# Shaping a nanobody interface against Arabidopsis ATR3

The target is NADPH-dependent diflavin oxidoreductase 1 (ATR3) from Arabidopsis thaliana. The site in question combines helices and loops, and the binder is a 122-residue nanobody.

Target sequence, possibly a single domain of the protein: KPDCFLKMTRNEVLTKAESTKDVRHFEFQFVSSTIEYEVGDVVELLPSQNSSVVDAFIERCGLDPESFITVGPRETENSSFSEEMITQIPIKLKTFVELTMDVTSASPRRYFFEIMSFYATAEHEKERLQYFASPEGRDDLYNYNQKERRSILEVLEDFPSVQIPFDWLVQLVPPLKPRAFSISSSPLAHPAAVHLTVSIVSWITPYKRTRKGLCSSWLASLAPEQEVNIPVWFHKGSLPAPSQSLP

Starting nanobody: QVQLQESGGGLVQPGGSLRLSCAASGFTFEDYAMHWVRQAPGEGREWVSEINYYGERTYYADSVKGRFTIARDNVKNTLYLLMDSLKSDDTAVYYCAREGDFWDTPADFDSWGQGTQVTVSS

A model of the two together, with the target as the first chain:
């Protein structure tokens, strides 16, 4: 459950147009309620995933985006499941995926590949997945998956015979996590406002795939006139820094 | 809970050698790629080296290539950095870092150690 909601009131590019860097100044206002904070505190924002990618994931998995589901608690040691995922009333499957399952920016772990092997119907796919899950294939898995920053959807598309039940997907797909930013505004100078300075991140993987940071690129795409309520959490103090832990 | 504890730092003369260690607990060590990152006084963090799950491939920053060797022992849950031909530019706090499973940047770490000081001076 978020502490509150923010809405964007300003999106200003700080870097020159010819620069290779894209740094933005964002301003937000509180929606309905306010939270006390100090300069240098951290705010976490829950990013919105690209709706077309979410749609592609749902279609790839053979699911109905308009169906209604109820999610209950499950006990597993490897589960990313949290109490925030539990619903008291039915929710649309697409809404659940959009808000809780990271299908765009997280890479699956080895166990996901093991489970995929049980649901593969093409023999060559099953053999490759078993290899990736084995000790002998583990470092090849790293190069394929983590080094390329492959998403859950990208992995599923490489293994088209695999059809994983939704119950497994809920357990194995990493949860969509908020992203942390240092607050640059003072509530004394800007009552009821939060300002952030954010670098918009993009890079190229070894196999020449373009990747963009989910939260930063999403924030850059927002316009102040859009009425998007962003769920946020506030924390005291700066982002973790290695220098604070020195002996 | 995930814990990373570095050790093995100290004062060494230029041209000397050190071995850093990072003891890991609270997670399945062999399921994670591991990194060394350093921070010199008054500077930002600098990525130093990366090792995959079983050590088949290793990666180094250009500034340390040929002088540093990353290694891991998955039985002892320990990450190592073997540092040879040390220079004054290598003076920094060295951190052990675990690679995360999501990315907002080219390199995202979800856990860090407390760091160990390496000082290279004559």

Residues are numbered sequentially along each chain, without an antibody numbering scheme. All structures and effects described here come from computation, not from experiment.

A helical stretch of the target presents Arg138, Asp139, Tyr142 and Lys147, mainly to the nanobody's CDR2 loop. CDR1 lies by the target's Arg109 and Arg110, while CDR3 reaches target loops bearing Ser107, Arg149 and Lys177, and strands bearing Arg179 and Trp203. Each variant is built on, and compared with, the best design so far, called the working design.

## CDR3 beside the target's Ser107

Per the model, mutating the binder's aspartate 101 to lysine probably lowers affinity for the target sharply. Asp101 makes a main-chain hydrogen bond with the backbone of the target's Ser107. The lysine variant has no reliable placement, so its contacts cannot be read, although a positive charge may be unwelcome near the target's Arg109. The starting sequence remains the working design.

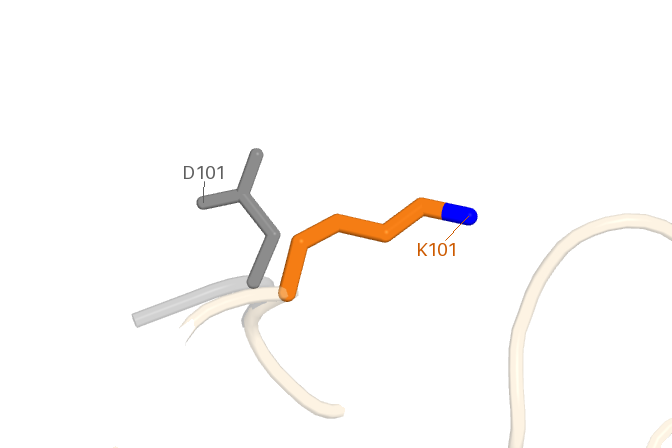
Aspartate 101 to lysine, with the old binder laid onto the new pose, the old side chain gray and the new one orange; target residues, blue in close-ups, are too distant to be drawn here. Throughout, dashed lines are the polar contacts of just the one model drawn; a bond that most other predictions lack is treated as absent in the text.

With aspartate 101 changed to asparagine, the binder is expected to bind much more tightly. Asn101 keeps the main-chain bond, adds a side-chain hydrogen bond to the backbone of the target's Ser107, and rests against that serine and Arg109. Asparagine is nearly the same shape as aspartate, but its amide can donate a hydrogen bond, which plausibly explains the gain. The binder's Asp110 also picks up a salt bridge to the target's Arg109. This variant becomes the working design.

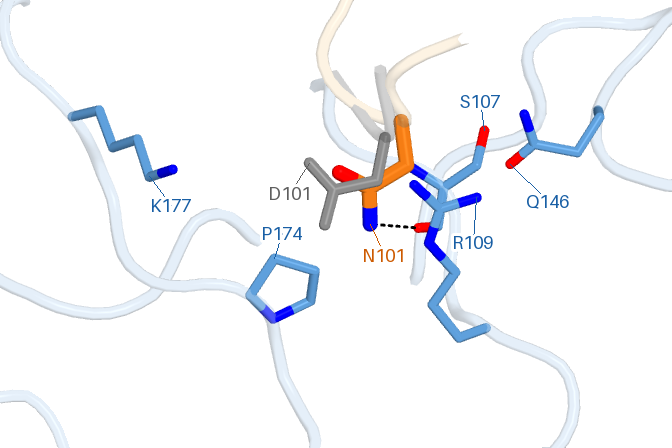
Aspartate 101 to asparagine, with the target's Ser107, Arg109, Gln146, Pro174 and Lys177.

## Aromatic contacts and their neighbours

With alanine 33 to isoleucine and tryptophan 103 to tyrosine applied, modelled binding is greatly reduced. The binder's Ile33 lies against the target's Tyr142, as the alanine does. Its Tyr103 still meets the target's Arg149 and Trp203 but lacks the tryptophan's contacts with Ser107 and Gln146. The binder's Glu50 also loses its bonds to the target's Tyr142 and Lys147. This variant cannot separate the two mutations, and neither is kept.

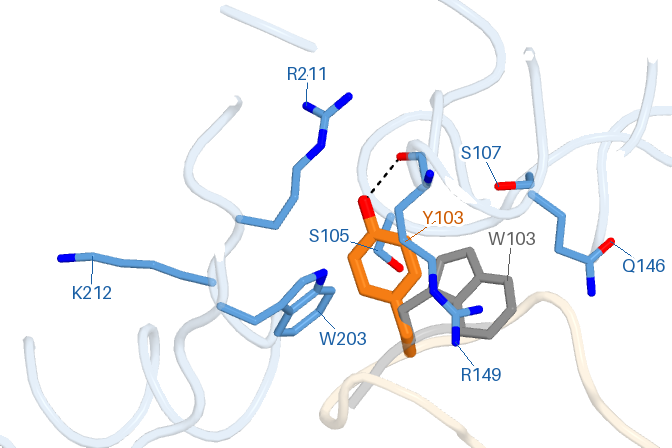
Tryptophan 103 to tyrosine, among target residues including Ser105, Ser107, Gln146, Arg149 and Trp203.

Predicted affinity for the variant combining tyrosine 54 to glycine with asparagine 101 to threonine goes down steeply. No dependable complex emerges. Glycine removes a ring that leans on the target's Arg138, and threonine removes the amide that bonds to the target's Ser107, so either could contribute. The working design is unchanged.

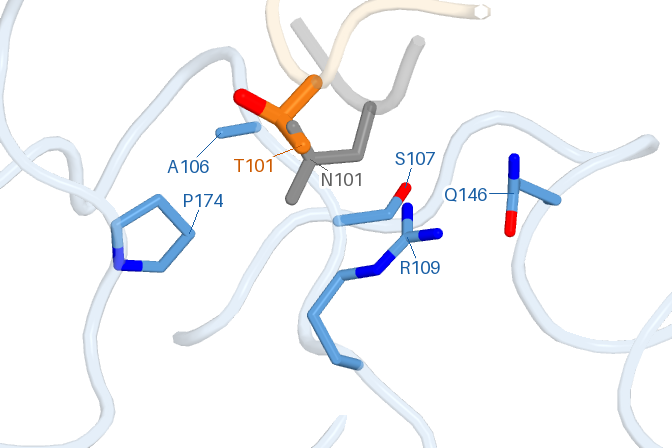
Asparagine 101 to threonine, with the target's Ala106, Ser107, Arg109, Gln146 and Pro174.

Per the model, tryptophan 103 to tyrosine on its own probably lowers affinity by a wide margin. The binder's Trp103 hydrogen-bonds to the target's Ser105 and Ser107 and lies against Gln146, Arg149 and Trp203, whereas the tyrosine variant cannot be placed with confidence. A single ring may be unable to span what the larger indole covers. This mutation is enough for a large predicted loss without Ile33, and Trp103 stays.

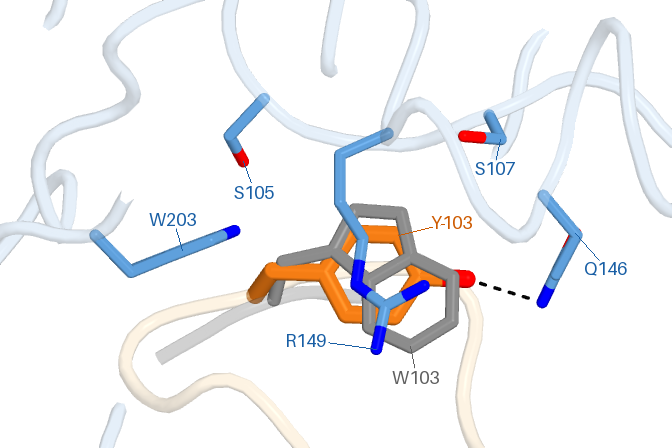
Tryptophan 103 to tyrosine, with the target's Ser105, Ser107, Gln146, Arg149 and Trp203.

## CDR2 along the target's helix

With asparagine 52 changed to histidine, the binder is expected to bind far less tightly. Asn52 sits against the target's Asp139 and Tyr142, and histidine retains only the tyrosine contact. The nanobody shifts, separating its Tyr59 from the target's Lys147 and breaking the salt bridge from its Asp110 to the target's Arg109. New contacts outside the CDRs apparently fail to compensate, and the mutation is dropped.

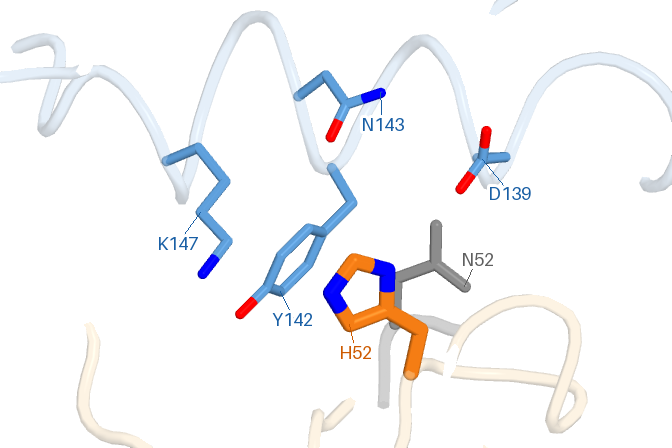
Asparagine 52 to histidine, with the target's Asp139, Tyr142, Asn143 and Lys147.

With tyrosine 54 to serine and glutamate 56 to glycine applied, binding is predicted to be enhanced. The binder's Glu56 holds a negative charge near the target's Asp139 and Asp140, and glycine, which makes no lasting contact here, presumably relieves that repulsion. Ser54 gives up the ring contact with the target's Arg138 but adds a side-chain hydrogen bond to Asp139. Both changes seem suited to an acidic patch, though their separate shares are unknown. Both join Asn101 in the working design.

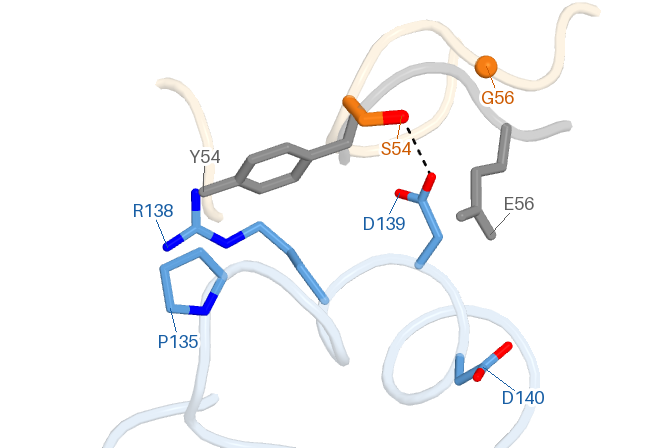
Tyrosine 54 to serine and glutamate 56 to glycine, with the target's Pro135, Arg138, Asp139 and Asp140.

## Contacts across the three CDRs

Predicted affinity for the variant carrying asparagine 52 to lysine, glutamate 99 to glutamine and asparagine 101 to glutamine goes down heavily. In the working design, Asn52 touches the target's Tyr142, Glu99 hydrogen-bonds to the target's Tyr142 and Gln146, and Asn101 bonds to the target's Ser107. The mutations make the binder more positive and lengthen the amide side chain at 101. Without a trustworthy structure the cause stays open, and none is carried forward.

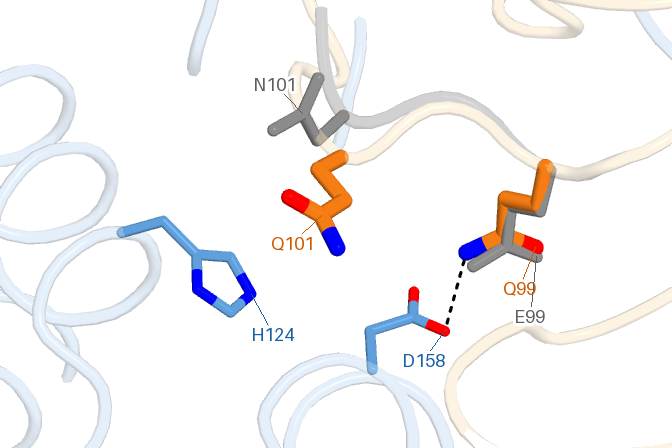
Asparagine 101 to glutamine and glutamate 99 to glutamine, with the old binder laid onto the new pose and the target's His124 and Asp158 drawn.

Per the model, aspartate 31 to asparagine probably lowers affinity severely. The binder's Asp31 forms a salt bridge with the target's Arg110, and the neutral variant finds no settled position. Since the shape hardly changes, the lost charge is the likely cause. The same swap that helps at position 101 thus hurts here, a reminder that its value depends on the partner group. Asp31 stays.

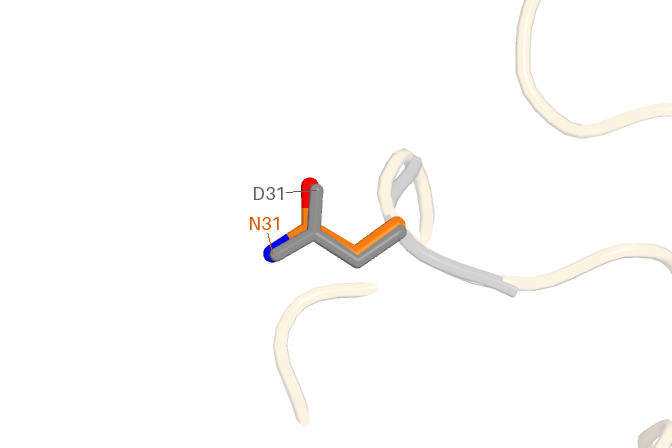
Aspartate 31 to asparagine, with the old binder laid onto the new pose and no target residue near enough to draw.

With tyrosine 53 changed to valine and asparagine 101 to tryptophan, the binder is expected to bind much less tightly. Its Tyr53 covers the target's Arg138 and Tyr142, which a short valine may not manage, and tryptophan replaces the amide bonded to the target's Ser107. The modelled complex is too uncertain to show which matters more, and both mutations are set aside.

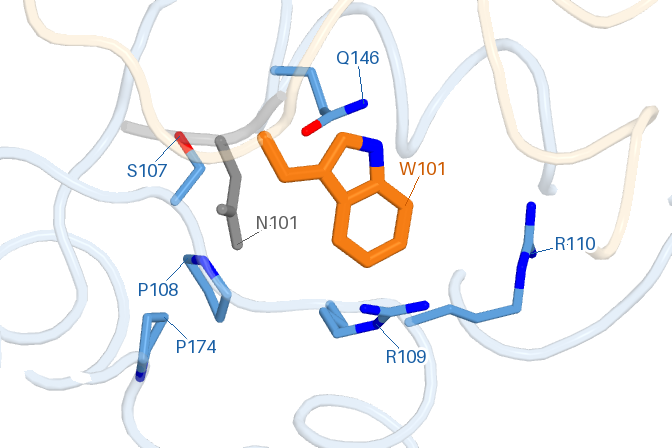
Asparagine 101 to tryptophan, with the target's Ser107, Pro108, Arg109, Arg110, Gln146 and Pro174.

## Around the target's Tyr142 and along CDR3

With asparagine 52 to phenylalanine, asparagine 101 to tyrosine and proline 106 to methionine applied, computed binding is roughly maintained. The nanobody shifts, and Phe52 spreads over the target's Asp139, Tyr142 and Asn143. Tyr101 loses the side-chain bond to the target's Ser107 but adds contact with Pro108 and Gln146. Met106 trades the target's Arg149 and Trp203 for Val201. Broader packing may offset the lost hydrogen bonds, so bulk alone seems not to explain the earlier losses at binder positions 52 and 101. The working design stands.

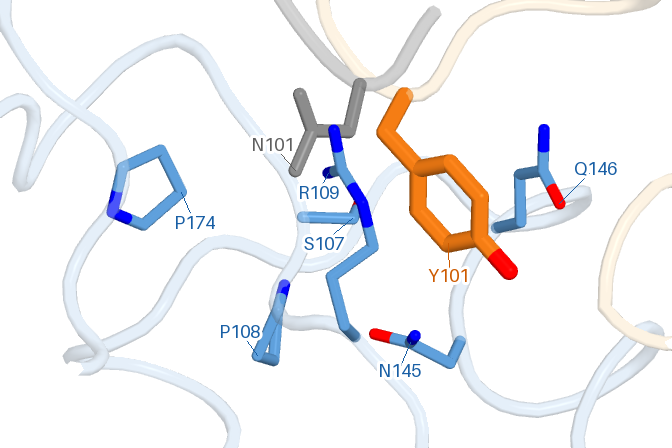
Asparagine 101 to tyrosine, with the target's Ser107, Pro108, Arg109, Asn145, Gln146 and Pro174.

Predicted affinity for the variant with asparagine 52 to serine, phenylalanine 102 to tyrosine and alanine 107 to tyrosine goes up. The binder's Ser52 stays against the target's Tyr142 and hydrogen-bonds to Asp139, while its Ser54 loses a side-chain bond to that aspartate. Where Phe102 only grazes the target, Tyr102 nestles against the target's Ala106, Pro174, Pro175 and Lys177 and bonds to the Pro175 backbone. The binder's Tyr107 leaves the target's Leu246 and merely brushes Arg149. The new hydroxyls at 52 and 102 offer a plausible explanation, but no mutation is isolated. All three enter the working design.

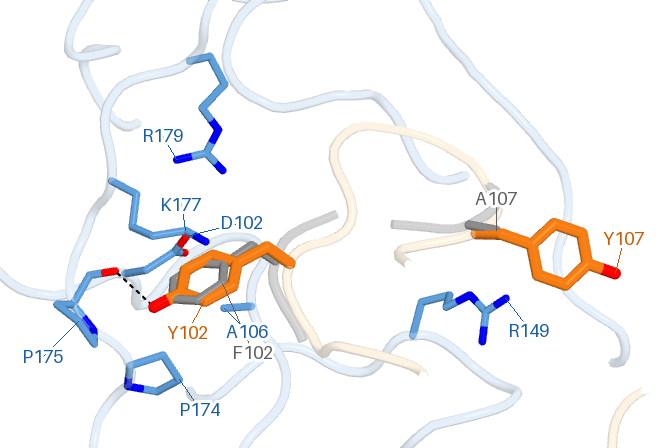
Phenylalanine 102 to tyrosine and alanine 107 to tyrosine, with target residues including Ala106, Arg149, Pro174, Pro175 and Lys177.

Per the model, glycine 100 to serine probably lowers affinity for the target. Both residues make a backbone hydrogen bond to the target's Gln146, so the direct contact does not explain the result. The binder's neighbouring Glu99 loses its salt bridge with the target's Arg149, suggesting that the added side chain disturbs the loop. Gly100 is retained.

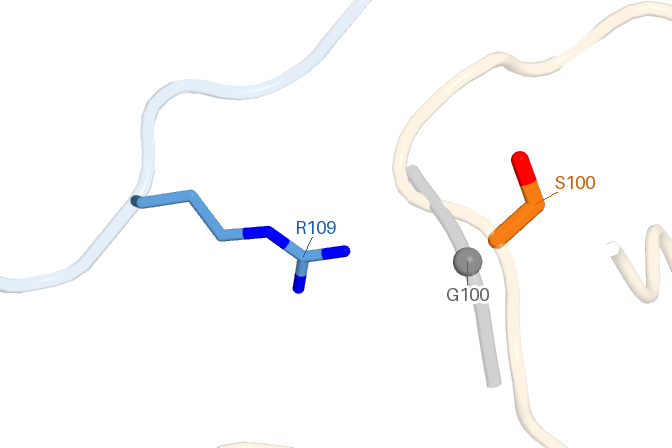
Glycine 100 to serine, with the target's Arg109.

With alanine 33 and threonine 105 both changed to leucine, the binder is expected to bind far less tightly. Leu105 makes fuller contact with the target's Val201 than the threonine does, and Leu33 still meets the target's Tyr142. However, the binder's Glu50 loses its salt bridge to the target's Lys147, and its Ser52 parts from the target's Tyr142. The Ile33 variant shows similar losses, which hints at crowding, although position 33 is never changed alone. Neither leucine is kept.

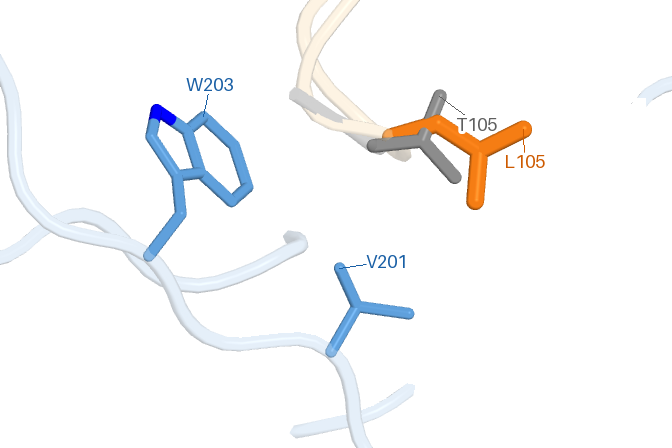
Threonine 105 to leucine, with the target's Val201 and Trp203.

## The interface as a whole

The best design overall differs from the start by Ser52, Ser54, Gly56, Asn101, Tyr102 and Tyr107, and its predicted binding is far stronger.

Its sequence: QVQLQESGGGLVQPGGSLRLSCAASGFTFEDYAMHWVRQAPGEGREWVSEISYSGGRTYYADSVKGRFTIARDNVKNTLYLLMDSLKSDDTAVYYCAREGNYWDTPYDFDSWGQGTQVTVSS

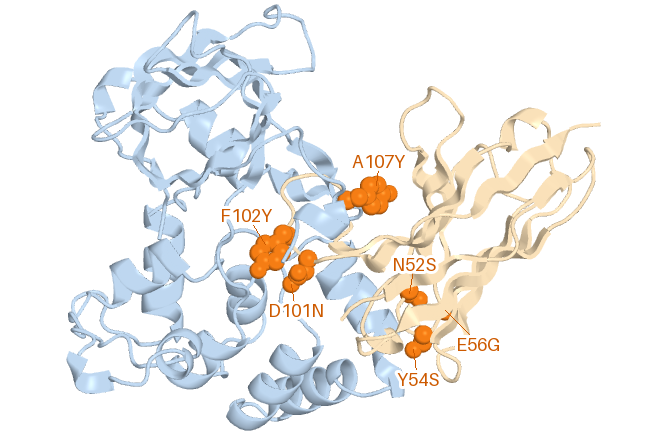
The whole final complex, with the target pale blue, the binder pale orange and the side chains that differ from the start as orange spheres.

In CDR3, the predictions favor asparagine at 101 to bond with the target's Ser107 backbone, tryptophan at 103 to reach across to the target's Trp203, and glycine at 100. In CDR1 they favor a negative charge at 31, facing the target's Arg110. Single mutations support each of these preferences.

Combined mutations point, less directly, to small hydroxyl side chains at binder positions 52 and 54, an uncharged residue at 56 beside the target's Asp139 and Asp140, and tyrosine at 102 against the target's Pro174 and Pro175. The best design also keeps Tyr53 on the helix, along with salt bridges from its Glu50, Glu99 and Asp104 to the target's Lys147, Arg149 and Arg179, respectively.

In the binder, the predictions argue against lysine at 101, histidine at 52, tyrosine at 103, serine at 100 and neutralizing Asp31, and more tentatively against enlarging Ala33. Overall, they favor charge matched patch by patch, with acidic groups facing the target's basic residues and neutral hydrogen-bond donors facing its Asp139 and exposed backbone.